Q: What is the target, and where does the binder sit?

A: It is the circularly permuted BMC domain of PduB, a bacterial microcompartment shell protein from Limosilactobacillus reuteri. The site is a largely hydrophobic patch of strands, bordered by a helix and charged loops.

Q: Here is the target sequence: FVGASEIGDTIGMVIPRVDQQLLDKLHVTKQYKTLGILSDRTGAGPQIMAMDEGIKATNMECIDVEWPRDTKGGGGHGCLIIIGGDDPADARQAIRVALDNLHRTFGDVYNA

And here is the starting minibinder, 94 residues long: SDNFSGPEGRMLYRMKVIIMIAFKSLAKNIAEEKPESEFTPAEQKAYDFSQNVDVDKVTVKELKKLYDEQADNIVKYFGEENKEFMKEMLNEIN

The two are predicted to dock like this:
Amino acid sequence: FVGASEIGDTIGMVIPRVDQQLLDKLHVTKQYKTLGILSDRTGAGPQIMAMDEGIKATNMECIDVEWPRDTKGGGGHGCLIIIGGDDPADARQAIRVALDNLHRTFGDVYNA
Amino acid sequence: SDNFSGPEGRMLYRMKVIIMIAFKSLAKNIAEEKPESEFTPAEQKAYDFSQNVDVDKVTVKELKKLYDEQADNIVKYFGEENKEFMKEMLNEIN
């Protein structure tokens, strides 16, 4: 897919047919058939903004935002964003929209 | 042998759970395609893993080994992007 990891190591994944028993290990109380996952090292702010665009374009919901490892700068090393919904195609679209957003935001700046 | 203590440990544990969910989803996709009597050895292994593991007892080392064994199935059922994602997450958990 387009935009994965080349712009700050951003990676997205879609997990269809999510095991409902394991959702409680993520402290997720609502049932979701599909998870979307976005992970990036460049910064939590850009990831949250990018995923917000993906969520608004789909029927996915933001389940959780987990800040990265304890490092200087706090959220400066990106975060793990988890979204939930029913349709794997919706999740793929949300991830693609978010990755395209990150490419527009950082590709133009870093390529200039 | 895995140590998931502290704030960073909490995030890494959640990454581990996500990888486990992905492997259980892989097994479900395999089982919907064909009956267990038609599984290849690799498919049987993925299915057995999904049926008999405790998330809290499976080590990251075991998940890395399973990833290596299941890479072709991951591509077949989830696509190359998911394979790349799982590889990077497993390397991150380390």
């Amino acid at each position: 897919f387009v935009g994965a990891s080349e712009i700050g190591d951003t990676i997205g994944m879609v997990i269809p047919r999510v095991d409902q028993q394991l959702l409680d290990k993520l402290h997720v109380t609502k049932q979701y058939k599909t998870l979307g996952i976005l992970s990036d090292r460049t910064g939590a702010g850009p990831q949250i903004m990018a995923m917000d665009e993906g969520i608004k374009a789909t029927n996915m919901e933001c389940i959780d935002v987990e800040w990265p490892r304890d490092t200087k700068g706090g959220g400066g090393h990106g975060c793990l964003i988890i979204i939930g919904g029913d349709d794997p195609a919706d999740a793929r679209q949300a991830i693609r929209v978010a990755l395209d957003n990150l490419h527009r935001t950082f590709g133009d700046v870093y390529n200039a | 042998s895995d140590n998931f203590s502290g704030p960073e440990g909490r995030m890494l544990y959640r990454m581990k759970v996500i990888i486990m969910i992905a492997f259980k989803s892989l097994a479900k996709n395999i089982a919907e395609e064909k009956p267990e009597s038609e599984f290849t050895p690799a498919e049987q292994k993925a299915y057995d893993f999904s049926q008999n593991v405790d998330v809290d007892k499976v080590t990251v080392k075991e998940l890395k080994k399973l990833y290596d064994e299941q890479a072709d199935n991951i591509v077949k059922y989830f696509g190359e992007e998911n394979k790349e994602f799982m590889k990077e997450m497993l390397n991150e958990i380390n």

How are its variants judged?

A: Structures and outcomes alike are computed rather than measured, with binding changes reflecting how a structure prediction model scores each interface. Each design adds substitutions to the best binder so far, the incumbent, and is compared with it.

Q: What do K28Q and N82F do?

A: K28, in binder helix 1, rests on target R17; N82, in helix 4, touches target M13 and hydrogen-bonds to the V14 backbone. The design is predicted to bind far worse. It has no reliable placement, so its contacts are unknown, though phenylalanine may fit poorly beside that polar backbone.

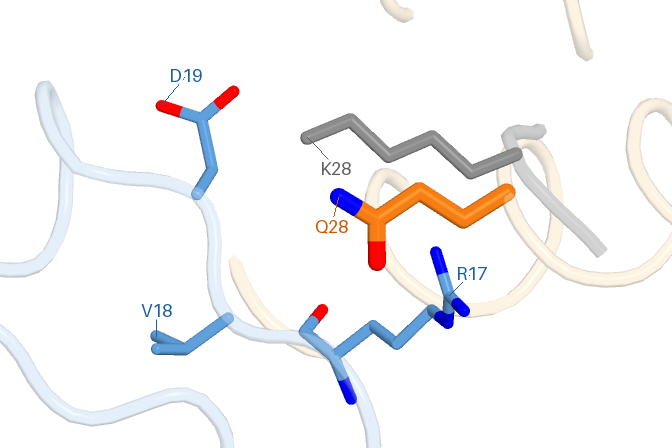
K28Q beside target R17, V18 and D19, with the old side chain gray, the new one orange and target residues blue. Each close-up shows one of several predicted models, with close polar atoms joined by dashes; only those that persist from model to model count as bonds in the text.

Q: What about R14L and I18W in helix 1?

A: R14 forms salt bridges with target D64 and E66, while I18 nestles among target L26, I37, L80 and I82. The pair is expected to hurt greatly. No trustworthy complex emerges; lost charge pairing, crowding by tryptophan or both could be responsible.

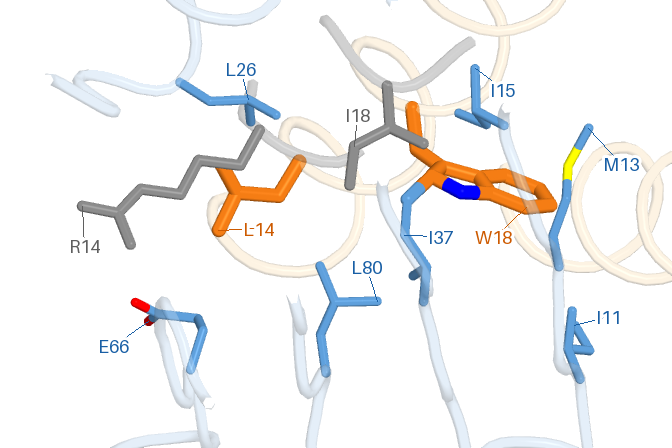
R14L and I18W with target L26, I37, E66 and L80.

Q: And I21M, E81I and F85M?

A: I21, in helix 1, touches target I15, L22 and L26. In helix 4, E81 grazes target V2, and F85 covers target I11, G12, M13 and I37. Predicted binding is about the same, so the incumbent stays. M21 shifts to target V18, L22, L23 and L35, I81 meets target F1, and M85 keeps the ring's partners. Flexible methionine seems an adequate hydrophobic stand-in.

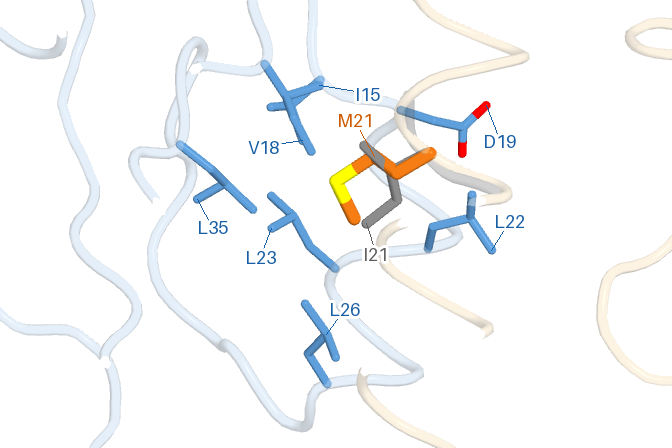
I21M among target I15, V18, L22, L23, L26 and L35.

Q: How do N82E and F85S fare?

A: N82 bonds to the target's V14 backbone, and F85 lies over the same strand. The design is roughly level by the score and is not kept. E82 forms a salt bridge with target R92, and S85 hydrogen-bonds to the backbone of target F1 and G12. These polar contacts may offset those given up.

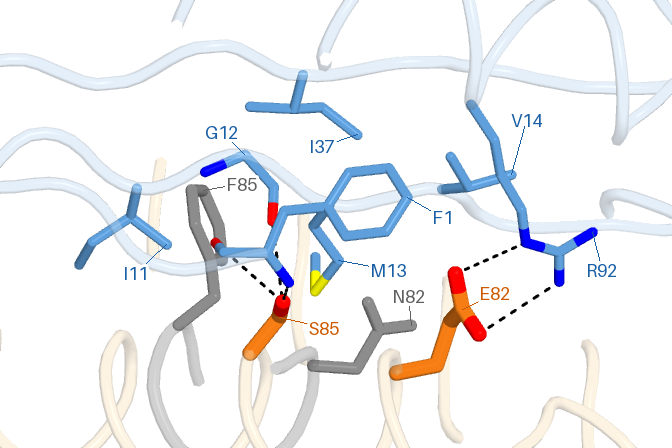
N82E and F85S with target F1, G12, M13, V14 and R92.

Q: What happens with E8S, R14K and N82Q?

A: E8, early in helix 1, brushes target D70; R14 pairs with target D64 and E66; N82 holds the target's V14 backbone. This design is predicted to bind far better and becomes the incumbent. K14 keeps both salt bridges, Q82 keeps the backbone bond, S8 skims target E66 and W67, and binder R10 now lies against target E66. Removing a negative charge near an acidic patch may contribute, but the three effects cannot be separated.

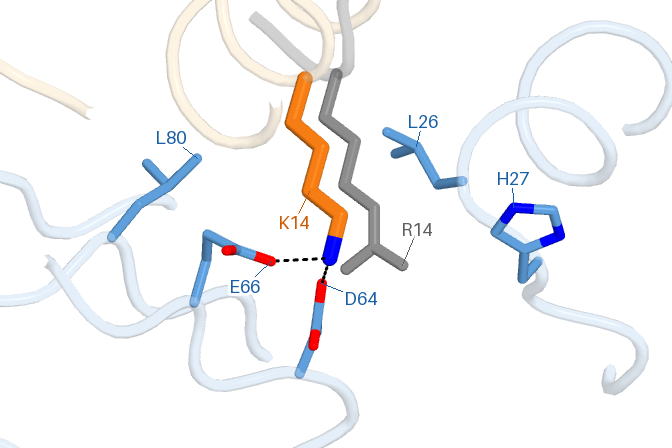
R14K beside target L26, D64 and E66.

Q: From there, what about R10Y, M11L and M15F in helix 1?

A: R10 has a salt bridge to target E66, M11 fits against target E66, P68, C79 and L80, and M15 hardly reaches target S39 and L80. The result is far inferior by the score. Y10 hydrogen-bonds to target H27 instead, L11 loses target C79, and F15 meets target H77 and L80. The missing salt bridge and altered packing are plausible causes.

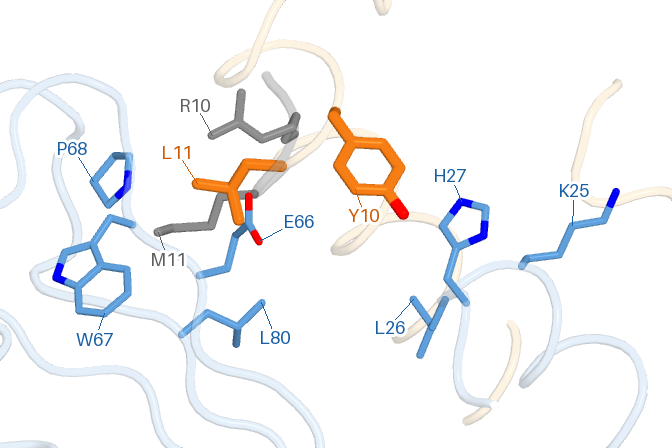
R10Y and M11L with target H27, E66, P68 and L80.

Q: And F4Y, M11R and V55D?

A: Loop residue F4 lightly touches the target around K72, M11 lies against target P68 and L80, and loop residue V55 leans on target K25. Together they are expected to hurt badly. Y4 has no lasting contact, R11 hydrogen-bonds to target S39 and the H77 backbone, and D55 meets target L22 and K25. Placing charges against hydrophobic surface probably costs more than the new bonds repay.

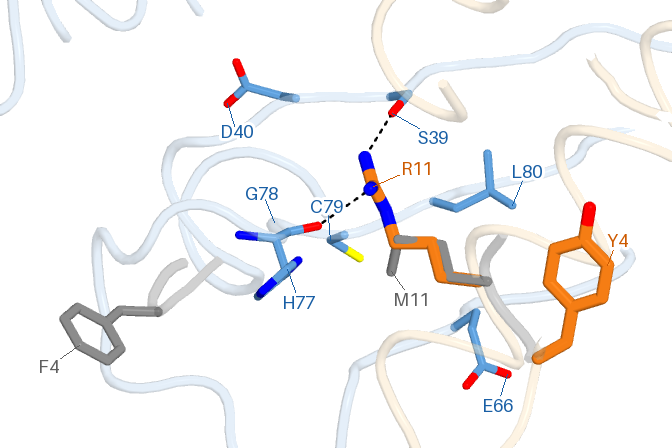
M11R and F4Y, with target S39, H77 and L80.

Q: What do G6Y, Y13F and V55Y give?

A: G6, in the opening loop, grazes target H77; Y13, in helix 1, grazes target K25, which V55 touches more fully. The design is predicted to bind worse. Y6 reaches target R69, F13 target K25 and Y55 target L22, but binder K24 loses its contact with L22. The new rings may displace useful packing.

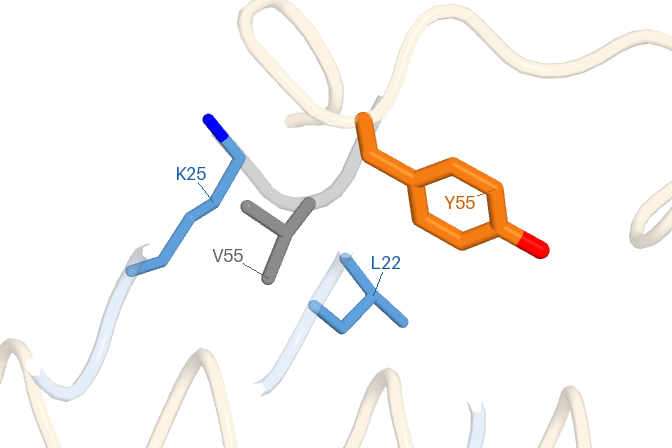
V55Y beside target L22 and K25.

Q: How about G6E, I18V and F85N?

A: G6 has little contact, I18 sits on target I37, L80 and I82, and F85 spans target I11 to M13. Little change in binding is expected, and the incumbent stays. E6 remains peripheral, V18 keeps only target I37, and N85 hydrogen-bonds to the target's G12 backbone. That bond and a new salt bridge from binder D2 to target K72 may balance the lost packing.

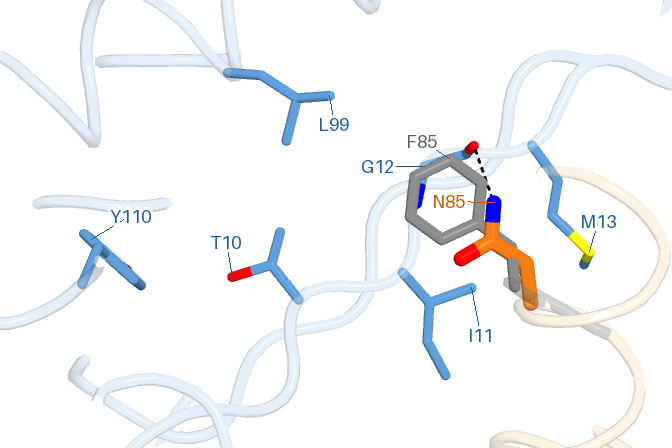
F85N with target I11, G12 and M13.

Q: What of I21M, S25W and Q82R?

A: I21 contacts target I15, V18, L22 and L35, while S25, in helix 1, and Q82 hydrogen-bond to the target backbone at P16 and V14, respectively. Predicted binding is far worse. No dependable bound arrangement appears. Since I21M is tolerated in an earlier design, suspicion falls on the larger side chains at the two backbone contacts.

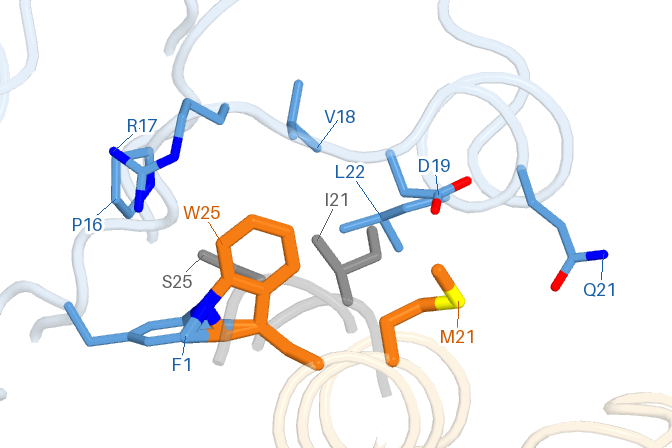
I21M and S25W with target P16, R17, V18 and L22.

Q: And P7T, F85V and E88H?

A: P7, at the start of helix 1, touches target H77. F85 covers target I11 to M13, and E88, also in helix 4, touches target I11 near the like-charged D9. The design is slightly inferior by the score. T7 meets target P68, R69 and D70, V85 keeps the same partners, and H88 hydrogen-bonds to target D9. These contacts do not explain the dip, though binder M11 and I21 each lose a partner.

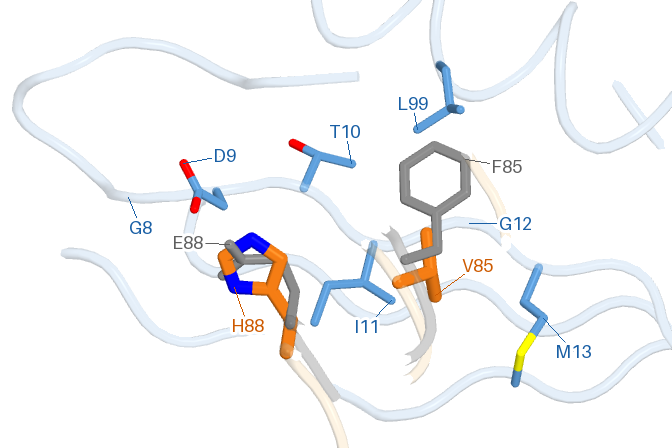
F85V and E88H with target D9, I11, G12 and M13.

Q: What comes of G6Q, V17W and N29Y?

A: G6 skims target H77; in helix 1, V17 rests on target K25 and L26, and N29 hydrogen-bonds to target R17. This set is expected to hurt greatly. Q6 meets target D70, W17 adds target L22, and Y29 lies on target P16 and R17 without the bond. The large rings may shift helix 1, since binder I21 and A22 lose contacts.

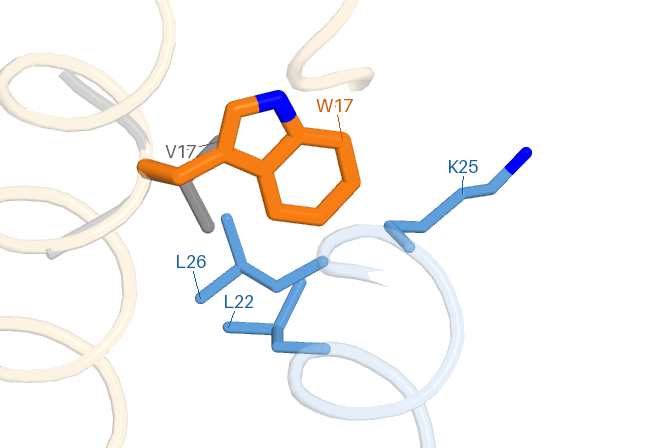
V17W against target L22, K25 and L26.

Q: What about A22M, K28E and N29M, all in helix 1?

A: A22 touches target I15, K28 forms a salt bridge with target D19, and N29 bonds to target R17. The design is probably inferior by the score. M22 adds target M13 and M29 covers target P16 and R17, but E28 loses the salt bridge. Reversing the charge near target D19 could be the cost.

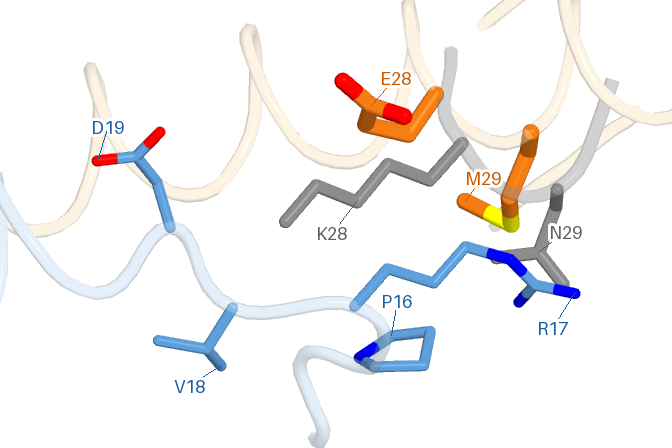
K28E and N29M with target P16, R17 and D19.

Q: And N29M with Q82N?

A: N29 hydrogen-bonds to target R17, and Q82 to the target's V14 backbone. The pair is expected to help slightly, giving a new incumbent. M29 lies along target P16 and R17, while N82, the starting residue, keeps the backbone bond and regains target M13. Added packing from either could account for the gain. The return to asparagine also suggests that the earlier large gain does not depend on glutamine.

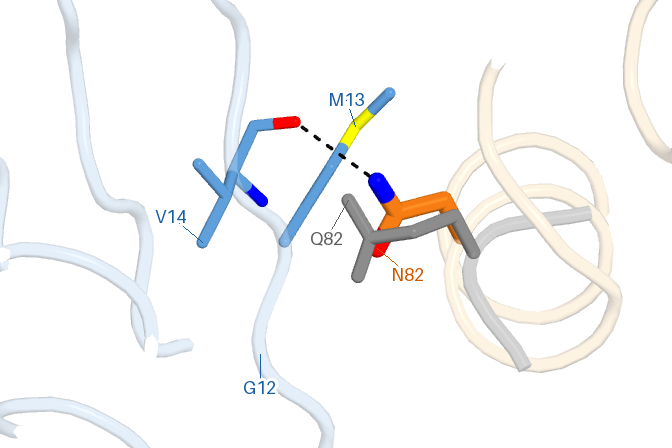
Q82N beside target G12, M13 and V14.

Q: How do S5Y, K28S and N82W compare?

A: Loop residue S5 brushes target D70, K28 leans on target R17, and N82 engages target M13 and V14. This design is predicted to bind worse. Y5 meets target D70 and T71, S28 still touches target R17, and W82 keeps the backbone bond while adding target I15. Those contacts offer no clear explanation, but the lost salt bridge between binder R10 and target E66 may matter.

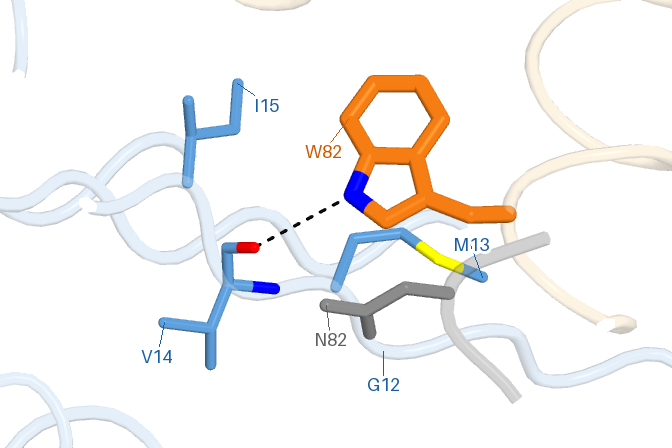
N82W with target M13, V14 and I15.

Q: What do S8L, F78L and F85S do?

A: S8 grazes target E66 and R69; F78, in helix 3, covers target I15 and P16; F85 spreads over target I11 to M13, I37 and S39. Slightly superior by the score, this becomes the incumbent. L8 reaches target H77, L78 keeps target P16, and S85 touches target M13 and hydrogen-bonds to the G12 backbone. Binder E81 also gains a salt bridge with target R96. Together these may just outweigh the lost aromatic packing.

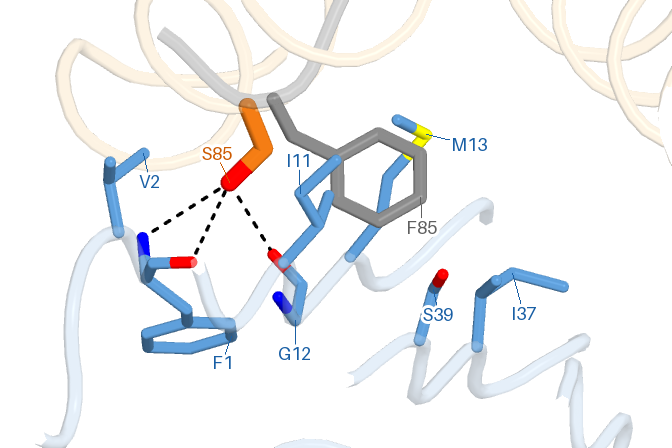
F85S with target I11, G12, M13, I37 and S39.

Q: And M20W with S25Q in helix 1?

A: M20 scarcely meets target L22, and S25 hydrogen-bonds to the target's P16 backbone. The design is predicted to bind far worse. W20 lies on target L22 and K25, while Q25 keeps the bond and adds target I15 and R17. Binder K14, I21 and A22 each lose a partner, suggesting that extra bulk shifts the helix.

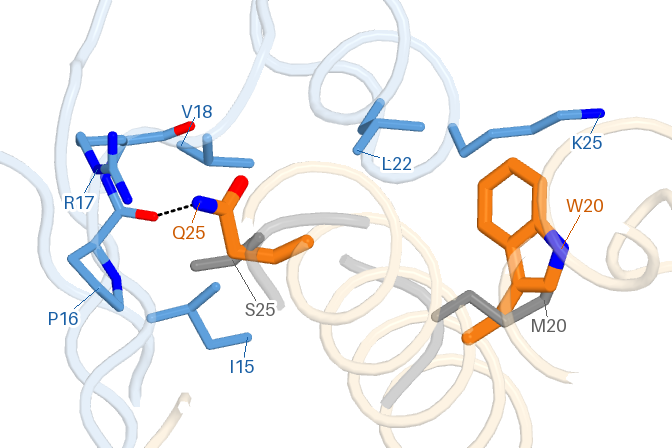
M20W and S25Q with target I15, P16, R17, L22 and K25.

Q: Which design is best overall?

A: It is the incumbent carrying E8L, R14K, N29M, F78L and F85S relative to the start. It is predicted to bind far better than the starting design, with a confidently modelled interface.

Its sequence is: SDNFSGPLGRMLYKMKVIIMIAFKSLAKMIAEEKPESEFTPAEQKAYDFSQNVDVDKVTVKELKKLYDEQADNIVKYLGEENKESMKEMLNEIN

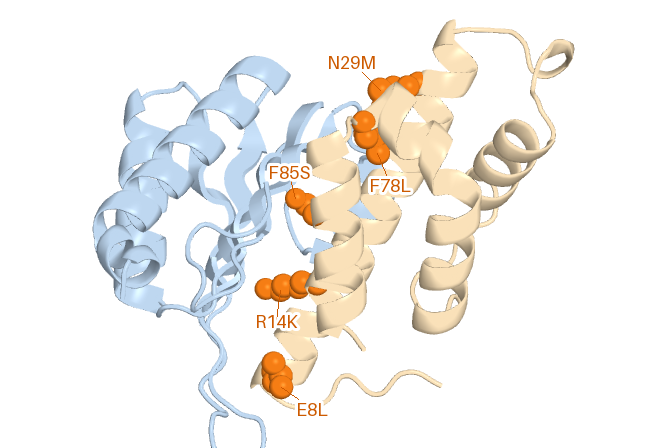
The whole final complex, with the target pale blue, the binder pale orange and side chains that differ from the start as orange spheres.

Q: What does this target want from a binder?

A: The predictions favor a helix 1 with moderately sized hydrophobic side chains: binder M11, V17, I18 and I21 cover the patch that includes target L22, L26, I37 and L80. Complementary charges surround them. Binder R10 and K14 face the acidic patch at target D64 and E66, binder K24 and K28 pair with target D19, and binder E32, D56, E81 and E92 meet basic target residues.

They also favor compact polar side chains that hydrogen-bond to the target backbone: binder S25, N82 and S85. Position 85 is permissive, accepting hydrophobic or polar residues, and methionine is accommodated at 29.

What they disfavor are designs with added bulk at binder positions 17, 18, 20 or 25, aromatics at 82, arginine at 11, or loss of the positive charge at 10, 14 or 28. Because the substitutions come in groups, each of these preferences is an inference.